Student: The target is ferroxidase from core chlorophytes: MPALRAPHHLKFKRGFSEDLRVVSSSLTENDYHHVADATMEVMAEKLEAYVEESDVDGGDVEYSQGVLTVKLGPKGTFVVNKQTPNRQIWLSSPVSGPFRFDYEGGRWRYSRDHRDLLLLLQEEIGGLVGRPLQLE

The starting nanobody, numbered sequentially, is: QVQLQESGGGLVQAGGSLRLSCAASGRTDSIFMYAWFRQTPGKEREFVAAIDWSDDATLYADSVKGRLTISRGNAKNTVSLQMNVLKPDDTAVYYCAAYVFLRGKRKSYWGQGTQVTVSS

This is the structural model for those sequences.
């Protein structure tokens, strides 16, 4: 991070985080697909391995055409969708309900509390299965 | 602290329509999102639709997109689910959910459900 300041003294009102929130809403469609697909593919790969290694009863992971479905049997089903018109990723969680994530500073964050998509899934899926999950 | 009451369920023939309603009471001022879920016996509860109360943005399950519509209802703190072109596969108990932040934690409240039965 470059040290940006006025030559005489520092006047910081706002950090880079506010600019990144604005950039999130201004992504080109191509840039959105690049970052969203990368995130979805990593989640799919790691969750597939995790569910298999954990031998989750009724467990199944399916990823097709921008939709990731993580079935945990009686513990519930998580669905993660790309939402291209809004440049968002949407989550339906059986634990905490629906979320809308924006791309902010290299991460997908919920606008209300800036919760991170990957960390949220680690906490909730890891908690339901009873085994540590690493998505990042 | 929040109570939800669904209404509008019933028996309808395939291709028909129903309008479900969910009325929230109690401490409703902190509700930021409503959702509809459905469940058939022996299956897990399935997400149907959600509406963000701040900007009316909506999210739909792929299985219902274009046929079911979530919206604000006519009465205060009421959400609706307009259900068109109903199929036997839409037969389920439909549950309304509301989401609040309570002491910095996300909390959900649920209604008792309303039965929708679609006959062929």
């Amino acid at each position: 991070m470059p040290a940006l300041r006025a030559p005489h003294h520092l006047k910081f009102k706002r950090g880079f985080s506010e600019d990144l929130r604005v950039v999130s809403s201004s992504l080109t469609e191509n840039d959105y697909h690049h970052v969203a697909d990368a995130t979805m593919e990593v989640m799919a790969e790691k969750l597939e391995a995790y569910v298999e290694e954990s031998d989750v009863d009724g467990g199944d992971v399916e990823y097709s055409q921008g939709v990731l479905t993580v079935k945990l049997g009686p513990k519930g089903t998580f669905v993660v969708n790309k939402q291209t018109p809004n440049r968002q990723i949407w989550l339906s969680s059986p634990v905490s309900g629906p979320f809308r994530f924006d791309y902010e500073g290299g991460r997908w964050r919920y606008s209300r509390d800036h919760r991170d998509l990957l960390l949220l899934l680690q906490e909730e899926i890891g908690g339901l299965v009873g085994r540590p999950l690493q998505l990042e | 602290q929040v109570q939800l009451q669904e209404s509008g369920g019933g028996l309808v023939q395939a291709g028909g329509s129903l309008r479900l309603s969910c009325a929230a009471s109690g401490r409703t001022d902190s509700i930021f999102m409503y959702a509809w879920f459905r469940q058939t016996p022996g299956k897990e509860r399935e997400f149907v639709a959600a509406i963000d109360w701040s900007d009316d943005a909506t999210l739909y399950a792929d299985s219902v997109k274009g046929r079911l519509t979530i919206s604000r209802g006519n009465a205060k703190n009421t959400v609706s689910l307009q259900m068109n072109v109903l199929k036997p596969d839409d037969t389920a108990v439909y549950y309304c959910a509301a989401y609040v932040f309570l002491r910095g934690k996300r909390k959900s409240y649920w209604g008792q459900g309303t039965q929708v039965t679609v006959s062929s």

Tutor: All structures and effects discussed here are computed predictions, with no experimental testing behind them.

Student: What does Phe101Tyr do in the nanobody's CDR3?

Tutor: It is predicted to boost binding. The ring still rests against the target's loop residues Arg112 and Asp113, and gains a hydrogen bond to Asp113, presumably through its new hydroxyl. This mutant becomes the reference, the design we build on and compare against.

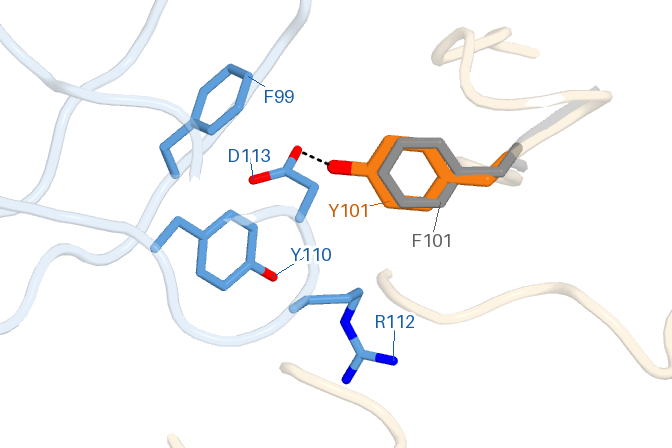
Phe101Tyr near Arg112 and Asp113, with the old side chain gray, the new one orange and target residues blue. Dashes in these pictures mark polar contacts in a single prediction; only those that persist from model to model count as bonds in the text.

Student: And Tyr99Ser, also in CDR3?

Tutor: Predicted binding is sharply reduced. Tyr99 lies against the target's Gly97 and Pro98, whereas the mutant has no reliable binding pose. Serine is probably too small to cover that patch, so tyrosine stays.

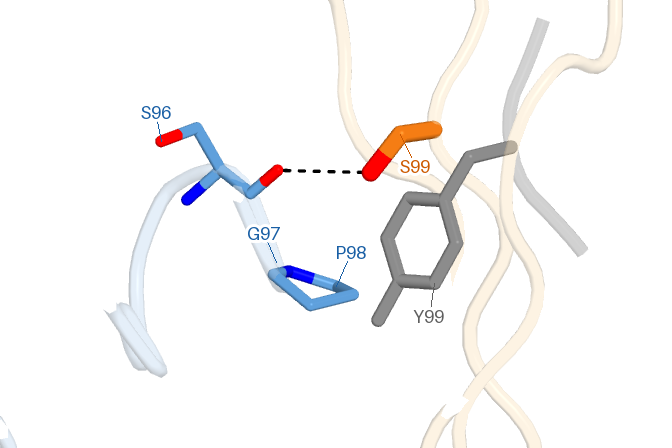
Tyr99Ser beside target Ser96, Gly97 and Pro98.

Student: How about Ala50Val + Leu59Arg + Arg106Asp?

Tutor: That is predicted to destabilize the complex severely. In the reference, CDR2's Ala50 and Leu59 touch target Pro98 and Trp90 respectively, while CDR3's Arg106 hydrogen-bonds to the backbone of target Ser96 and Pro98. Aspartate cannot donate those bonds, but with three swaps and no dependable pose, the cause is uncertain.

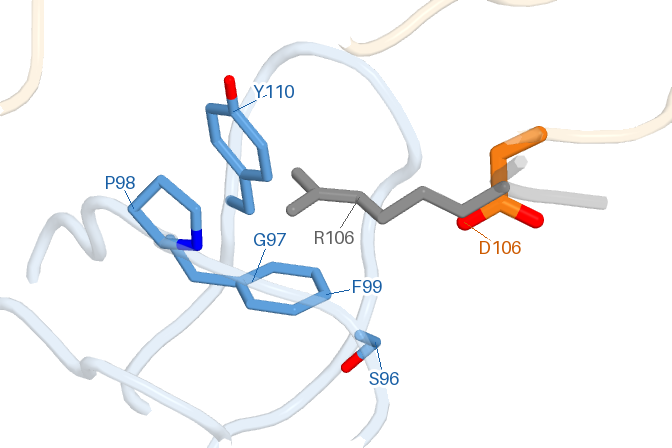
Arg106Asp laid onto the reference pose, near target Ser96, Pro98 and Phe99.

Student: What about Ala35Ser + Leu59Tyr + Tyr101Gln?

Tutor: This is expected to be a much weaker binder, with no clear placement. CDR1's Ala35 only grazes target Pro98. Glutamine removes the ring beside target Arg112, and tyrosine adds bulk by target Trp90; either could matter.

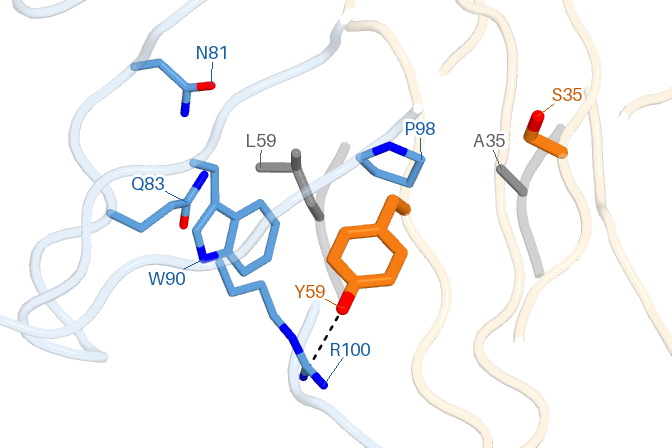
Leu59Tyr and Ala35Ser near target Gln83, Trp90 and Pro98.

Student: What happens with Met33Ile + Asp52Ser + Tyr101Arg?

Tutor: Predicted binding drops steeply, and the pose becomes uncertain. CDR1's Met33 normally touches target Pro98, and CDR2's Asp52 forms salt bridges with target Arg100 and Arg112. Removing an acid and adding a positive charge plausibly suits those arginines poorly.

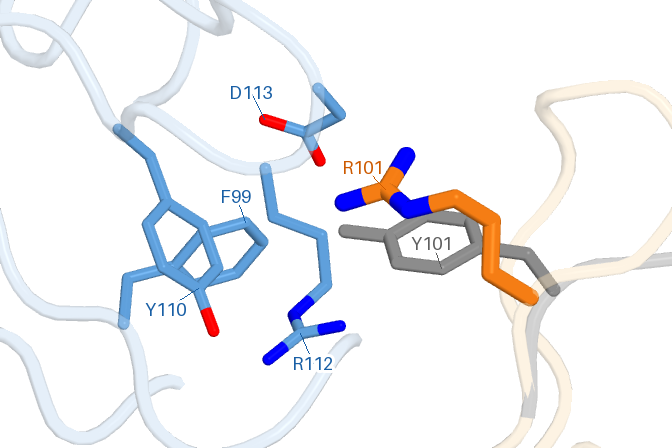
Tyr101Arg overlaid on the reference pose, near target Arg112 and Asp113.

Student: And Ala50Val + Asp55Ser + Tyr101Trp?

Tutor: These swaps are predicted to diminish binding greatly, leaving no trustworthy pose. Serine cannot make the salt bridge from CDR2's Asp55 to target Arg100, and tryptophan lacks Tyr101's hydroxyl. Their effects can't be separated from valine's.

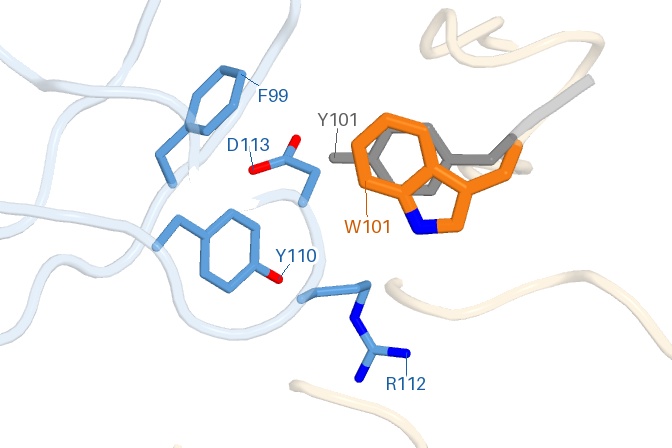
Tyr101Trp placed on the reference pose, near target Tyr110, Arg112 and Asp113.

Student: How does Phe32Tyr + Ser54Asp + Tyr101Arg fare?

Tutor: It is expected to be a far weaker binder. CDR1's residue 32 still touches target Arg112, and CDR2's residue 54 trades a hydrogen bond to that arginine for a salt bridge. Arg101 bonds to Arg112's backbone but loses target Asp113, and the nanobody's Arg106 stops packing against Ser96. The new bonds apparently don't make up for the losses.

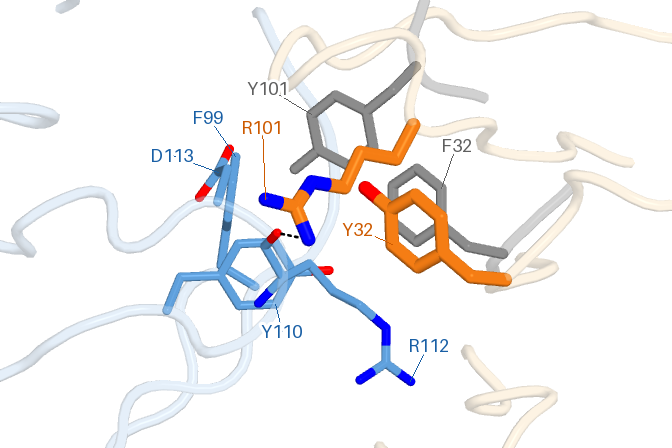
Tyr101Arg and Phe32Tyr around target Arg112 and Asp113.

Student: What does Asp52Ser do alone?

Tutor: It is predicted to destabilize the complex drastically. No convincing pose remains, which suggests that the carboxylate bridging target Arg100 and Arg112 is an anchor. This swap could by itself explain the earlier triple mutant containing it.

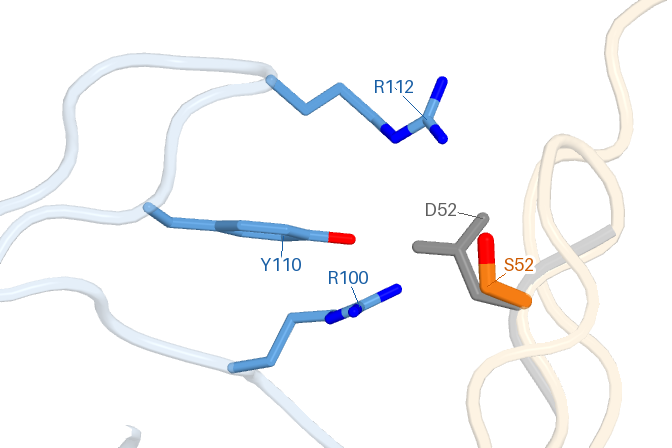
Asp52Ser laid onto the reference pose, near target Arg100 and Arg112.

Student: What about Ala50Val + Leu102Val?

Tutor: Predicted binding is improved, and both swaps enter the reference. Alanine touched only target Pro98; valine also reaches Trp90, plausibly filling space between these nonpolar rings. Three further nanobody contacts appear: Met33 with target Arg100, Leu59 with Asn81, and a hydrogen bond from Thr58's backbone to Gln83. CDR3's residue 102 makes no lasting contact either way, though an indirect contribution is possible.

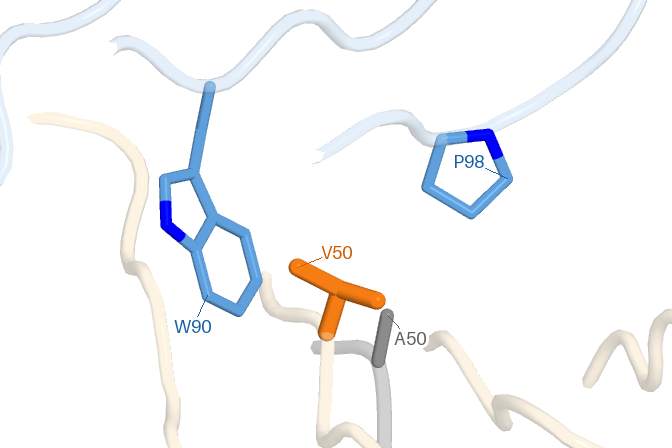
Ala50Val beside target Trp90 and Pro98.

Student: And Val50Ile + Arg106Phe?

Tutor: The pair is predicted to diminish binding substantially. Isoleucine keeps valine's contacts. Phenylalanine touches target Ser96 and Gly97, but forfeits arginine's backbone hydrogen bonds and the salt bridge it makes with target Asp113 in this reference. The nanobody's Asp52 also loses its bridge to Arg112. I suspect the missing arginine, although it isn't isolated.

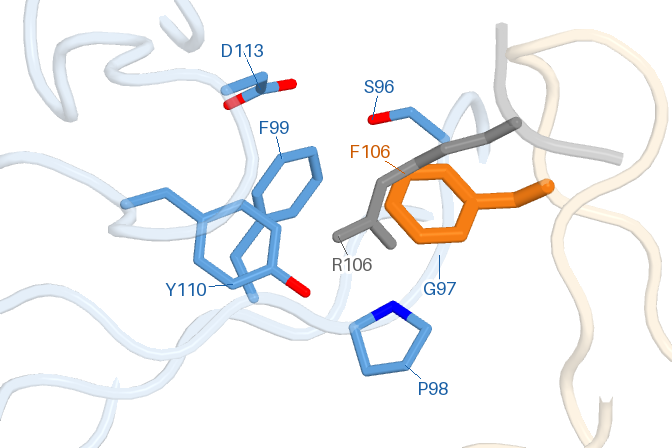
Arg106Phe near target Ser96, Gly97, Pro98 and Asp113.

Student: What comes of Met33Ile + Tyr101Phe + Val102Leu?

Tutor: Predicted binding is greatly reduced. Ile33 keeps target Pro98 but no longer reaches Arg100, Phe101 gives up the hydrogen bond to target Asp113, and Asp52's bridge to target Arg112 disappears. Leu102 stays clear of the target. The result is consistent with the hydroxyl and methionine's reach both being useful.

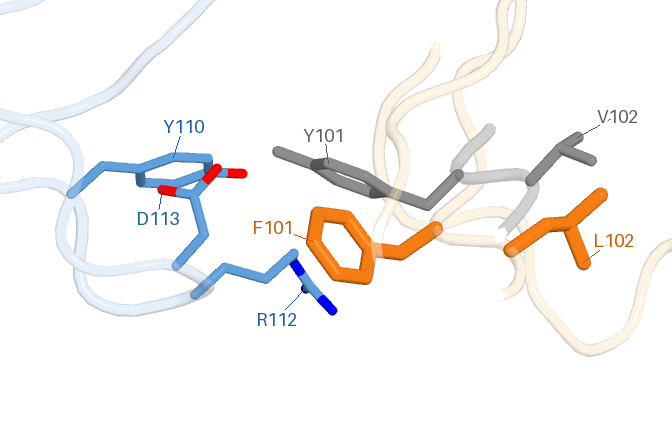
Tyr101Phe and Val102Leu, with target Tyr110, Arg112 and Asp113.

Student: How about Val50Ile + Leu59Ile + Tyr99Trp?

Tutor: These are predicted to stabilize the complex, and all three join the reference. Each keeps its target partners: Trp90 and Pro98 for Ile50; Asn81, Gln83 and Trp90 for Ile59; Gly97 and Pro98 for Trp99. In the nanobody's framework, Phe47 gains contact with target Val79, and Tyr60's backbone hydrogen-bonds to Asn81. The larger or reshaped side chains may fit the target's strands more closely, but no single swap can take the credit.

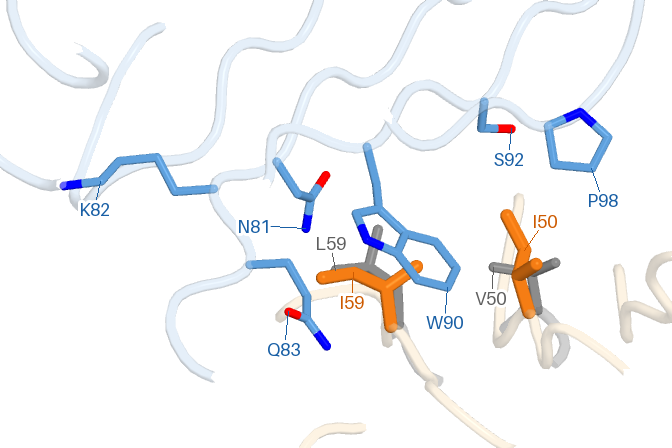
Leu59Ile and Val50Ile near target Asn81, Gln83, Trp90 and Pro98.

Student: And Ile50Val + Asp52Asn + Tyr101Leu?

Tutor: Expect a much weaker binder, with no well-defined pose. Valine was tolerated at 50 before, so the other swaps are likelier causes. Asparagine has aspartate's shape without its charge for target Arg100 and Arg112, and leucine cannot hydrogen-bond to target Asp113.

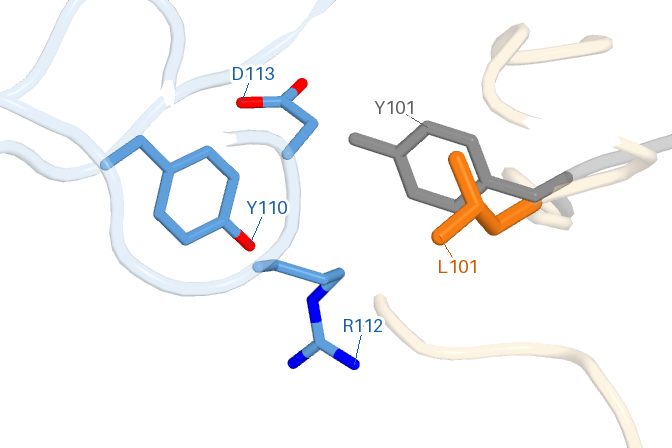
Tyr101Leu overlaid on the reference pose, near target Arg112 and Asp113.

Student: What does Ile50Ala + Ile59Leu do?

Tutor: Predicted binding is reduced, though less severely. Ala50 loses target Trp90, and Leu59 loses Gln83. The nanobody's Met33 and Phe47 also part from Arg100 and Val79 respectively, while Ser54 regains a hydrogen bond to Arg112. Since Trp99 is retained, the isoleucine pair appears to contribute in its own right.

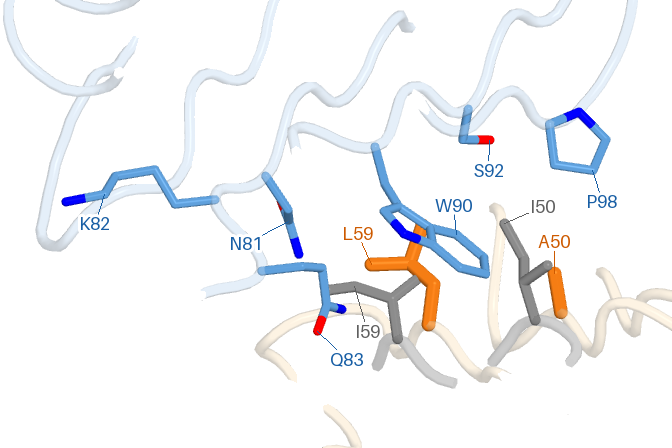
Ile59Leu and Ile50Ala near target Gln83, Trp90 and Pro98.

Student: What about Ile50Asp + Asp52Thr + Arg106Lys?

Tutor: They are predicted to destabilize the complex badly, and no credible pose emerges. Aspartate puts a charge against target Trp90 and Pro98, threonine removes the acid serving target Arg100 and Arg112, and lysine lacks arginine's broad hydrogen-bonding group. Any of these might be responsible.

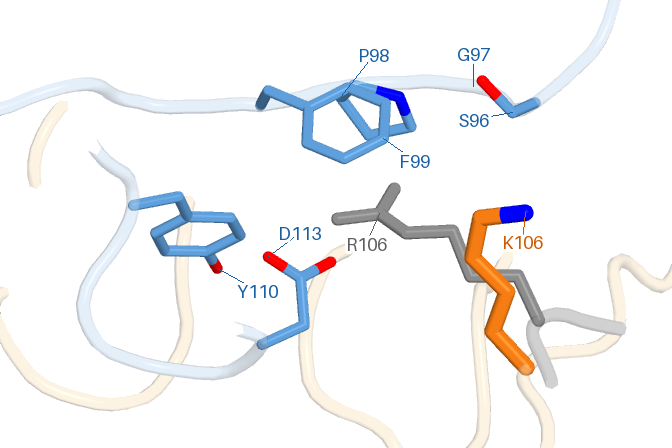
Arg106Lys placed on the reference pose, near target Ser96, Pro98 and Asp113.

Student: And Met33Thr + Asp55Gln?

Tutor: Predicted binding falls a long way, with the placement unresolved. Both original residues meet target Arg100, and Met33 also touches Pro98. Shorter threonine and neutral glutamine probably leave that arginine with less packing and less charge pairing.

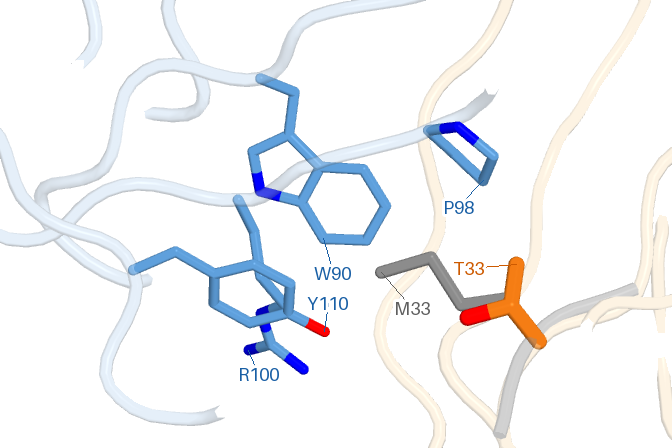
Met33Thr laid onto the reference pose, near target Pro98 and Arg100.

Student: How does Asp55Gly + Thr58Asn fare?

Tutor: It is expected to be a far weaker binder, without a reliable pose. CDR2's Thr58 bonds to target Gln83 through its backbone, which asparagine could in principle also do. Losing Asp55's salt bridge to target Arg100 seems the likelier problem, though glycine may also loosen the loop.

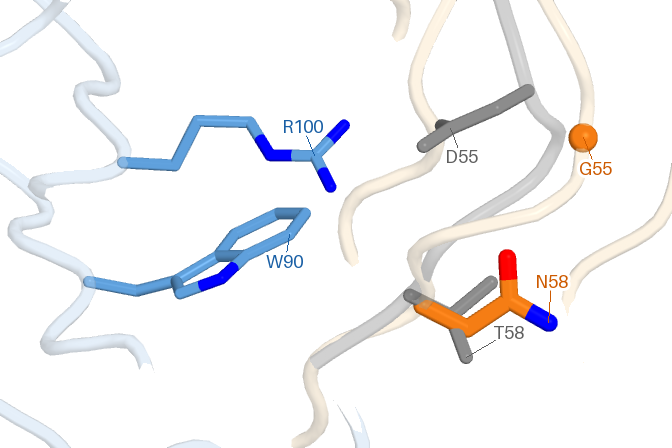
Thr58Asn and Asp55Gly overlaid on the reference pose, with target Trp90 and Arg100.

Student: What happens with Asp52Phe + Arg106Val?

Tutor: The swaps are predicted to diminish binding heavily, and the pose is left in doubt. Neither hydrophobic side chain can reproduce the original salt bridges, from Asp52 to target Arg100 and Arg112 or from Arg106 to target Asp113.

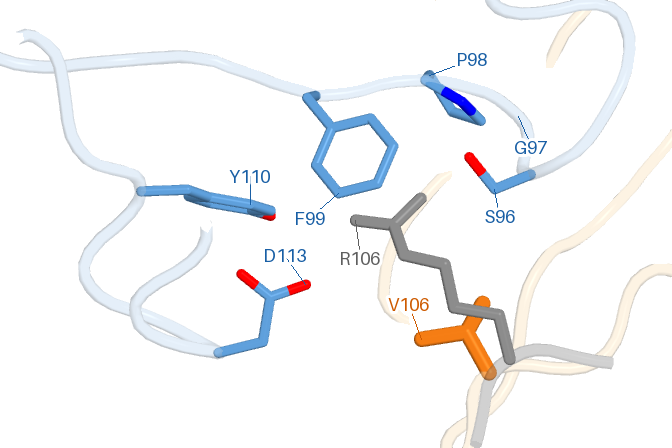
Arg106Val placed on the reference pose, near target Ser96, Pro98 and Asp113.

Student: Which design is best overall?

Tutor: The reference carrying Ala50Ile + Leu59Ile + Tyr99Trp + Phe101Tyr + Leu102Val. It is expected to be a much stronger binder than the starting nanobody, and its interface is confidently modelled.

Its sequence is: QVQLQESGGGLVQAGGSLRLSCAASGRTDSIFMYAWFRQTPGKEREFVAIIDWSDDATIYADSVKGRLTISRGNAKNTVSLQMNVLKPDDTAVYYCAAWVYVRGKRKSYWGQGTQVTVSS

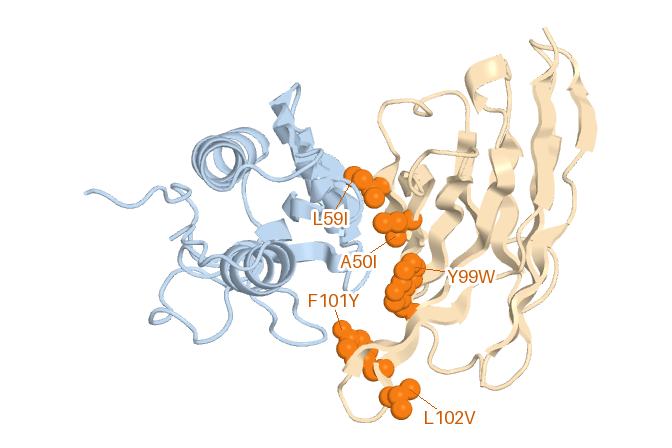
The whole final complex, with the target pale blue, the nanobody pale orange and side chains differing from the start as orange spheres.

Student: So what does this target want from a binder?

Tutor: The predictions favor acids at nanobody positions 52 and 55, facing target Arg100 and, for Asp52, Arg112 too. Around target Trp90, Pro98 and Gly97 they favor nonpolar packing: isoleucines at 50 and 59, methionine at 33 and a large aromatic at 99. They also favor Tyr101 and Arg106, which both engage target Asp113, with the arginine bonding to the backbone of Ser96 and Pro98 as well.

They disfavor neutralizing either acid, shrinking 99, putting charges on the Trp90 patch, and replacing Tyr101 or Arg106. The evidence is most direct at 52, 99 and 101, where single swaps isolate the effect; the rest is inferred from combinations.